Minibinder design against ammonia monooxygenase

The binder covers a surface of strands and neighbouring loops on ammonia monooxygenase from Pseudomonadota, where methionines, prolines and aromatic rings lie among polar and charged side chains. The target sequence may represent a single domain of the protein.

Target sequence: MMAARGVLRTGEDGALFFHCPGCTSRHMIMVGAGAGPRWSFNGDFDRPTFDPSVNVTYPGPDAGIGGAPPTVCHSFVRDGEIQFLGDCTHALSGQTVPLKPIGENP

Starting design, a minibinder of 94 residues: DKVIVDLIDKPEDISEEDEKNLEELIERLKKVKSLKDFKRVVKSFKPFKLLTYKIQHVKTNKDNGYYLVVEVTFESKNGNKFTLVVMLPSSIIQ

The two are predicted to dock like this:
Amino acid sequence: MMAARGVLRTGEDGALFFHCPGCTSRHMIMVGAGAGPRWSFNGDFDRPTFDPSVNVTYPGPDAGIGGAPPTVCHSFVRDGEIQFLGDCTHALSGQTVPLKPIGENP
Amino acid sequence: DKVIVDLIDKPEDISEEDEKNLEELIERLKKVKSLKDFKRVVKSFKPFKLLTYKIQHVKTNKDNGYYLVVEVTFESKNGNKFTLVVMLPSSIIQ
């Protein structure tokens, strides 16, 4: 089980999770050293800043069992707020809202 | 670059059998070599029933690389539900 910390949860090997209010799901980013894209992290679990932007896409209707809609969620996370860019396909496109702690029962 | 598996949701009072099977599933997932191999493992792990999975492509505007994050939910024969998040690095996605 991942450890809750502020508005984030920690995972293996530099994984950090946050709840995305636009997608109503968790997003995972990788901080620290390693293969693949990595984000800088200001070390503040209550008011995180990640750099650069977080760009999540859900592949089309054949993405998996249970179906994920084709969505784009592109954001900046700064000082504990999530700023959605205008290319988001969800209802919070173009808005900035605070991150909230991930519940213990997702 | 390696597959990362994080257990997100587990009921508190699961049997030793469910615990052992969950550990076995996690070990197999860490060894997958492709997206096809991943799909085969999650669909064929007989002790559990695959309920759902949801794939995210995650990238930055700084790199051309990406990874997949797959959130999978299983149900044991005892009715317990488990959610795992599996990161598949780009070297495995072909």

Every structure and every verdict on binding here is computed, not measured. Each round mutates the working design, meaning the best one so far, and is compared with it. Residues belong to the binder unless identified as the target's.

1. D1M leaves predicted affinity about the same. In the loop at the binder's N-terminus, Asp1 rests against target Ala35, and methionine extends that contact to target Gly36. However, Lys2 loses its salt bridge to target Asp13 and Asp6 its contact with target Gly11, which may offset the added packing. The starting design remains the working design.

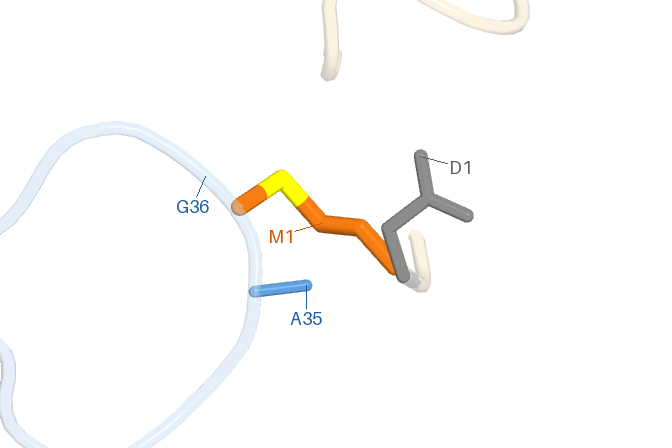
D1M beside target Ala35 and Gly36, with the old side chain in gray, the new one in orange and target residues in blue. The close-ups each come from a single predicted structure, whose polar contacts are dashed; only those that persist from model to model count as bonds in the text.

2. L7M with Y66L makes little difference in silico. Position 7 in the first strand only grazes the target's N-terminus with either side chain, and loop position 66 likewise stays at the fringe of target Pro37. Asp6 loses contact with target Phe17 and Glu71 its salt bridge to target Arg26, at no evident cost. Neither mutation is kept.

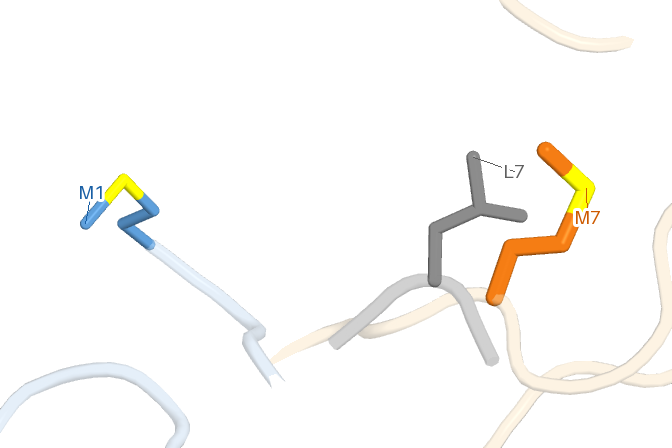
L7M, shown with target Met1.

3. N61H is expected to enhance affinity. Asn61, in the loop after the second strand, hardly reaches target Pro52 and Ser53. Histidine settles against both and against target Phe76, and it forms hydrogen bonds with the backbone and side chain of target Ser53. A ring that is both flat and polar plausibly suits this mixed site. Although Tyr67 loses its packing with target Met28, N61H enters the working design.

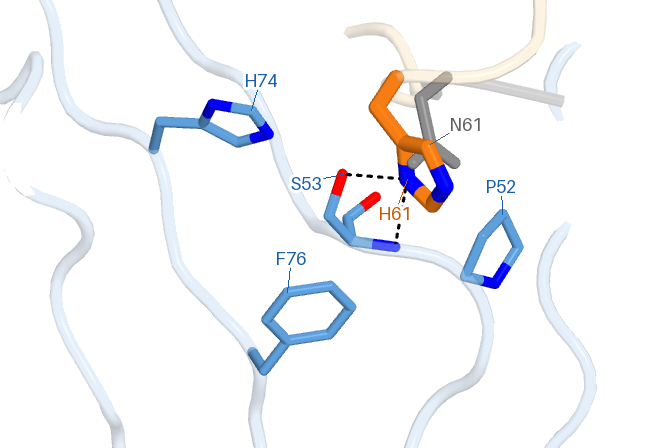
N61H among target Pro52, Ser53, His74 and Phe76.

4. Y53F with Y67F outperforms the working design in silico. In the second strand, position 53 gives up its contacts with target Gly64 and Ile65, including a backbone hydrogen bond, and now just brushes target Ala63. In the third strand, Phe67 lacks the hydroxyl that bonded to the backbone of target Met28 and Met30, but it still lies against target Met30, Pro37 and Trp39 and adds packing with target Met28. Ile4 also picks up target Glu12. The largely nonpolar patch around position 67 may prefer a plain ring, though this round cannot separate the mutations. Both are carried forward.

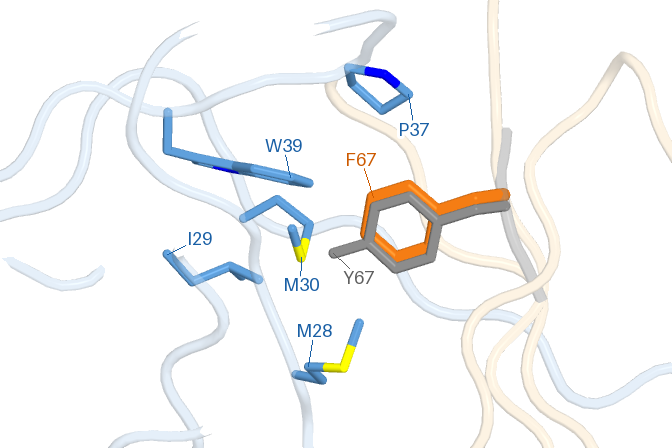
Y67F with target Met28, Met30, Pro37 and Trp39.

5. V58I is expected to hurt. Val58, in the second strand, sits against target Trp39, and isoleucine keeps that contact while also reaching target Val56. The contacts alone do not explain the decline, but the extra methyl group may crowd a space that valine already fills. Val58 stays.

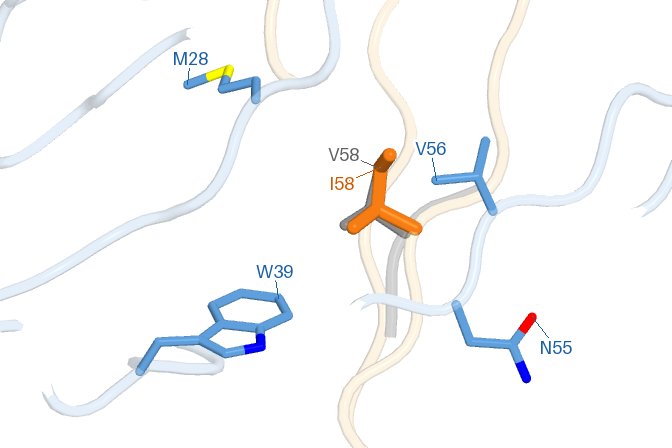
V58I near target Met28, Trp39, Asn55 and Val56.

6. With I8V and H61Y, the design is less likely to bind, by the model. At loop position 8, valine retains the contacts with target Met2 and Arg26 and adds a backbone hydrogen bond to target Arg9, while Asp9 gains a salt bridge to target Arg26. Tyr61 trades the whole histidine network for a hydrogen bond to target Asn55 and contact with target His74. Leu7, Lys59 and Thr60 lose contacts too. Tyrosine may be too long for the histidine's site, although its effect is not isolated. Both mutations are dropped.

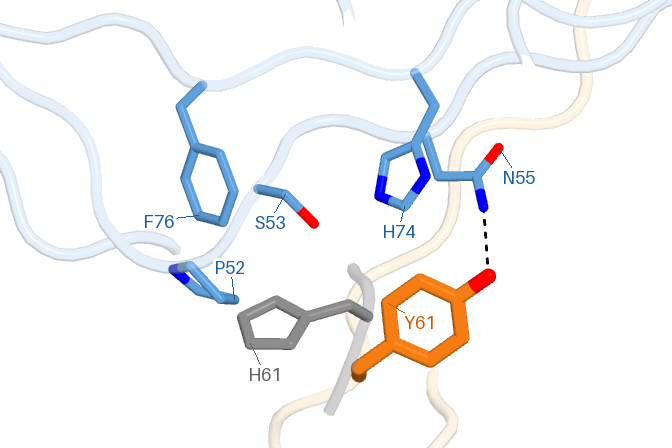
H61Y with target Pro52, Ser53, Asn55, His74 and Phe76.

7. The pairing of D63Y and F67Y is inferior by the score. Loop residue Asp63 scarcely meets target Pro37, whereas tyrosine lies against target Gly36 and Pro37. Tyr67 recovers its hydrogen bonds to the target backbone but stops packing with target Met28. Meanwhile His61 loses much of its hold on target Ser53, whose backbone now bonds to Thr60. This rearrangement may cost more than the new contacts supply, and the working design is unchanged.

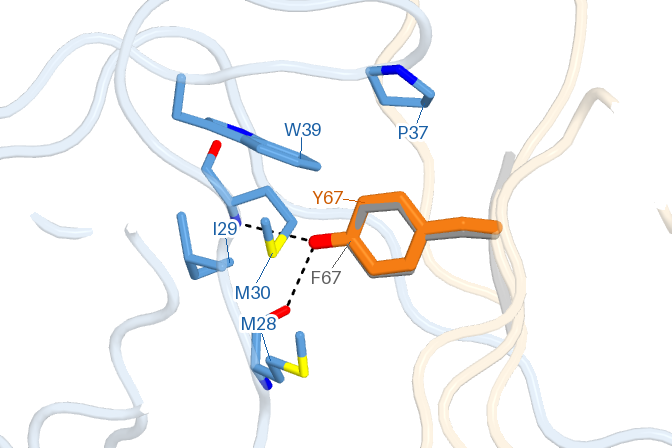
F67Y beside target Met28, Met30, Pro37 and Trp39.

8. Together, I8V and E71D are expected to help. Each shortens a side chain without changing its partners: Val8 still touches target Met2 and Arg26, and Asp71 in the third strand keeps the salt bridge to target Arg26. The gains appear nearby, where Asp9 pairs with target Arg9 and Val85 meets target Met2. Smaller side chains may let this region seat more closely, but neither can take the credit alone. Both join the working design, and the tolerance of Val8 points toward H61Y as the trouble in round 6.

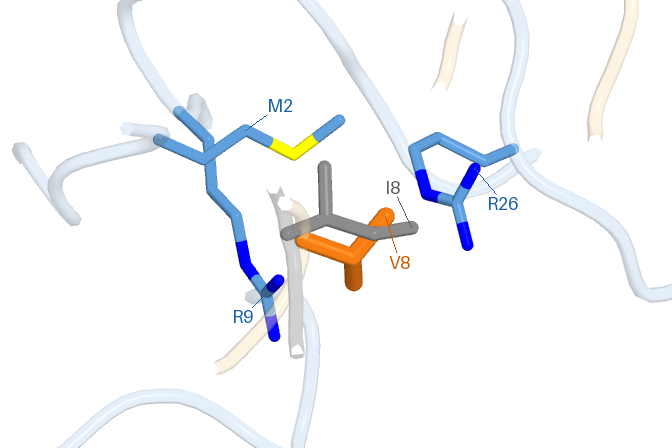
I8V with target Met2, Arg9 and Arg26.

9. L35Y with T60A comes out about level by the score. Position 35, in the second helix, has no lasting contact with the target before or after. At loop position 60, alanine touches target Trp39 and Pro52 just as threonine does, suggesting that the hydroxyl is dispensable. His57 gains some packing, while Asp6, Lys59 and His61 lose some. The pair is not adopted.

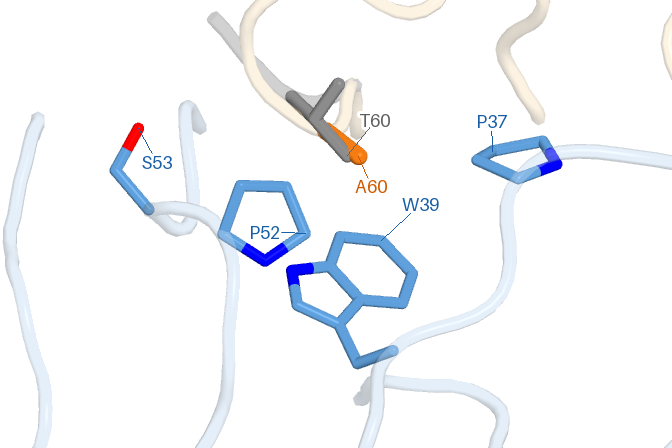
T60A near target Pro37, Trp39, Pro52 and Ser53.

10. The design carrying I55V and I92F underperforms in silico. Position 55 in the second strand leans on target Pro59 with either side chain, and loop position 92 makes no consistent target contact in either form. The contacts offer no explanation, and both mutations are discarded.

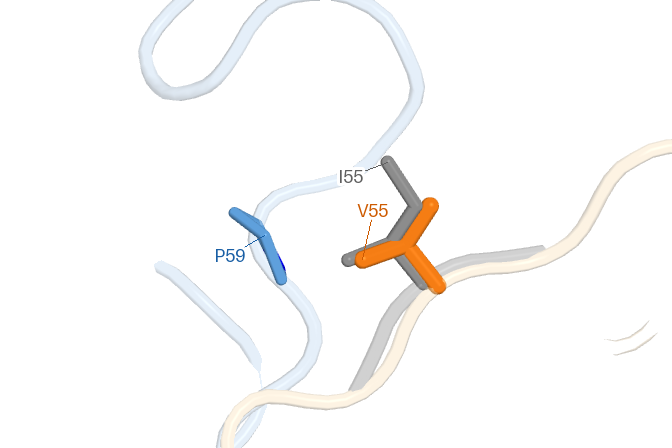
I55V beside target Pro59.

11. H57I is expected neither to help nor to hurt. This second-strand residue bonds to target Thr57 backbone to backbone, which isoleucine does as well as histidine. The new side chain adds contact with target Pro59, and Thr60 shifts from target Pro52 to target Pro37, while Lys59 and His61 each lose some packing. The main chain seems to matter more here than the side chain. His57 is retained.

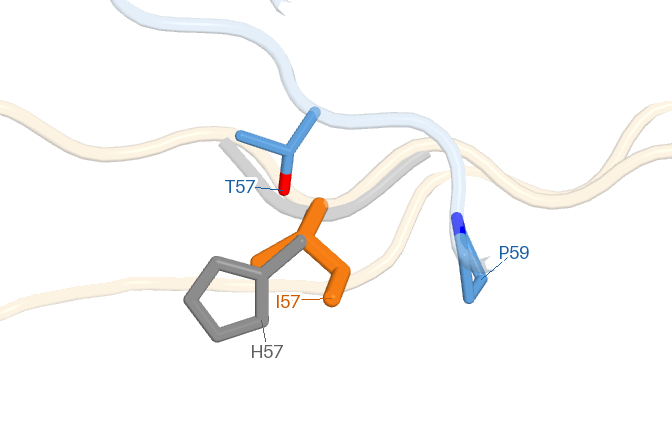
H57I with target Thr57 and Pro59.

12. On its own, F67Y is expected to reduce affinity. Both rings contact target Met30, Pro37 and Trp39, and tyrosine again adds hydrogen bonds to the backbone of target Met28 and Met30. As in round 7, His61 loses part of its grip on target Ser53, and here Gln56 also loses its hydrogen bond to target Tyr58. Burying a hydroxyl means stripping water from it, and satisfying it may pull neighbouring contacts out of place. Phe67 stays, and this comparison supports a contribution from Y67F in round 4.

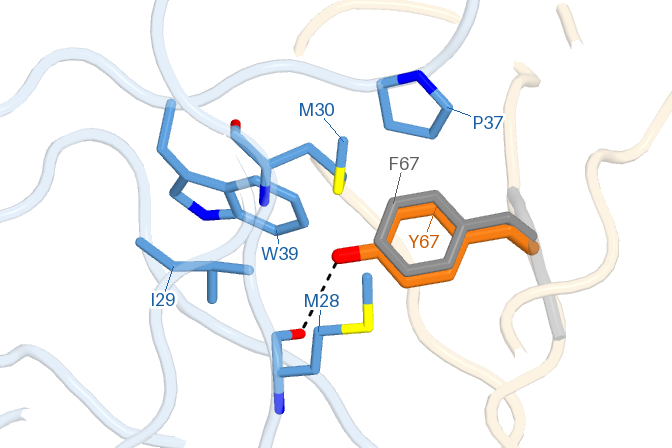
F67Y, drawn with target Met28, Ile29, Met30, Pro37 and Trp39.

13. I55V with K59R is about as likely to bind as the working design, by the model. Val55 maintains the contact with target Pro59. Further along the second strand, arginine reproduces lysine's packing and backbone hydrogen bond with target Asn55, as might be expected of another long, positively charged residue. Neither mutation is taken up.

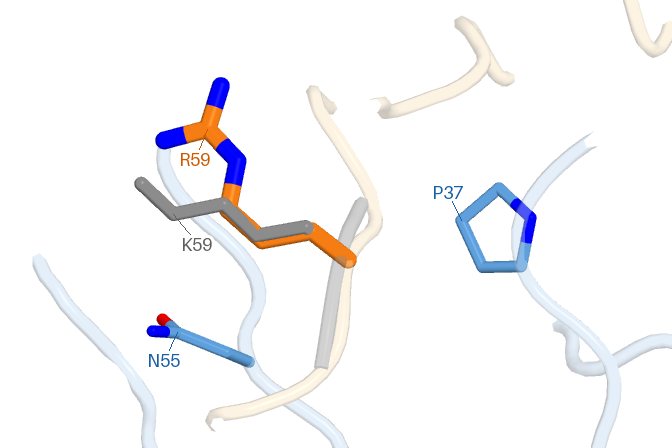
K59R near target Pro37 and Asn55.

14. I55V alone performs much like the working design in silico. Valine still reaches target Pro59, which His57 now touches as well, so isoleucine's extra carbon appears unnecessary. The decline in round 10 therefore probably comes from I92F or from the combination. Ile55 remains.

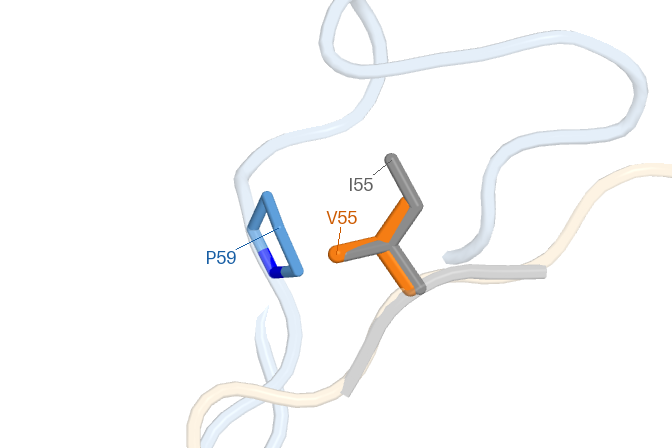
I55V, shown with target Pro59.

15. L7Y combined with Y66I is expected to hurt. In the working design, Leu7 rests on target Met1 and shares a backbone hydrogen bond with target Met2. Tyrosine loses both interactions, and the neighbouring Ile4 and Asp6 lose packing around target Gly11 and Glu12. Ile66 gives up only a faint contact with target Pro37. A bulky ring dislodging the first strand is a reasonable reading, though the mutations are not tested separately. Both are rejected.

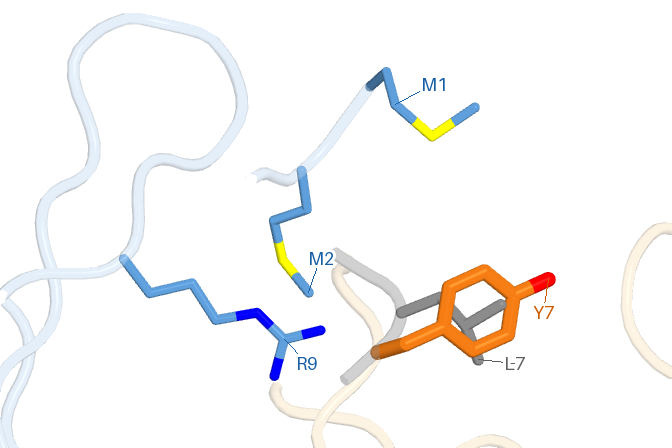
L7Y with target Met1, Met2 and Arg9.

16. V5Q with D9Q is far inferior by the score. Position 5 in the first strand remains marginal, with glutamine skimming target Glu12, Asp13 and Ala15. In the following loop, neutral Gln9 cannot replace the salt bridge from Asp9 to target Arg9 and only grazes target Arg26 and Gly103. Ile4 and Asp6 also lose contacts along target Gly11 to Asp13, and added packing by His57 and Phe67 does not compensate. The lost charge pair and the removal of a strand-favoring valine could each contribute. Neither mutation is kept.

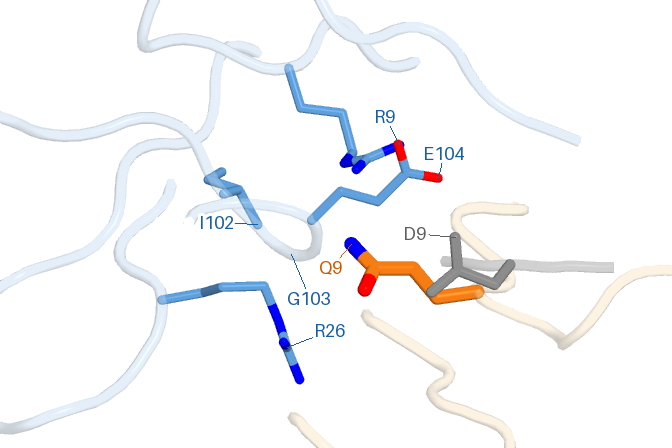
D9Q among target Arg9, Arg26, Ile102, Gly103 and Glu104.

The best design overall is the one from round 8, carrying I8V, Y53F, N61H, Y67F and E71D. It far outperforms the starting design in silico, and its interface is predicted with confidence.

Final design: DKVIVDLVDKPEDISEEDEKNLEELIERLKKVKSLKDFKRVVKSFKPFKLLTFKIQHVKTHKDNGYFLVVDVTFESKNGNKFTLVVMLPSSIIQ

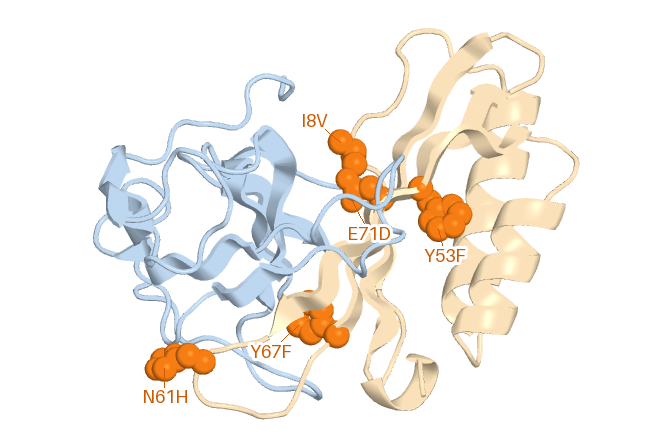
The whole final complex, with the target in pale blue, the binder in pale orange and the side chains that differ from the start as orange spheres.

For this target, the predictions favor closely fitted nonpolar side chains flanked by specific polar contacts. The clearest preferences are histidine at 61, against target Pro52, Ser53 and Phe76; phenylalanine at 67, on target Met30, Pro37 and Trp39; and valine at 58, also on target Trp39. Val69 and Met87 cover target Met28 in the model, though neither is varied. Positions 57 and 59 pair through their backbones with target Thr57 and Asn55 and accept the substitutions tried, as do positions 55 and 60.

With less certainty, because the evidence comes from paired mutations, the predictions favor leucine at 7 and valine at 8 along the target's N-terminus, and aspartates at 9 and 71 opposite target Arg9 and Arg26. They argue against tyrosine at 67 and isoleucine at 58, even though each adds contacts of its own. More tentatively, they also disfavor tyrosine at 7 or 61, and the largest predicted loss comes from placing glutamine at 5 and 9 together.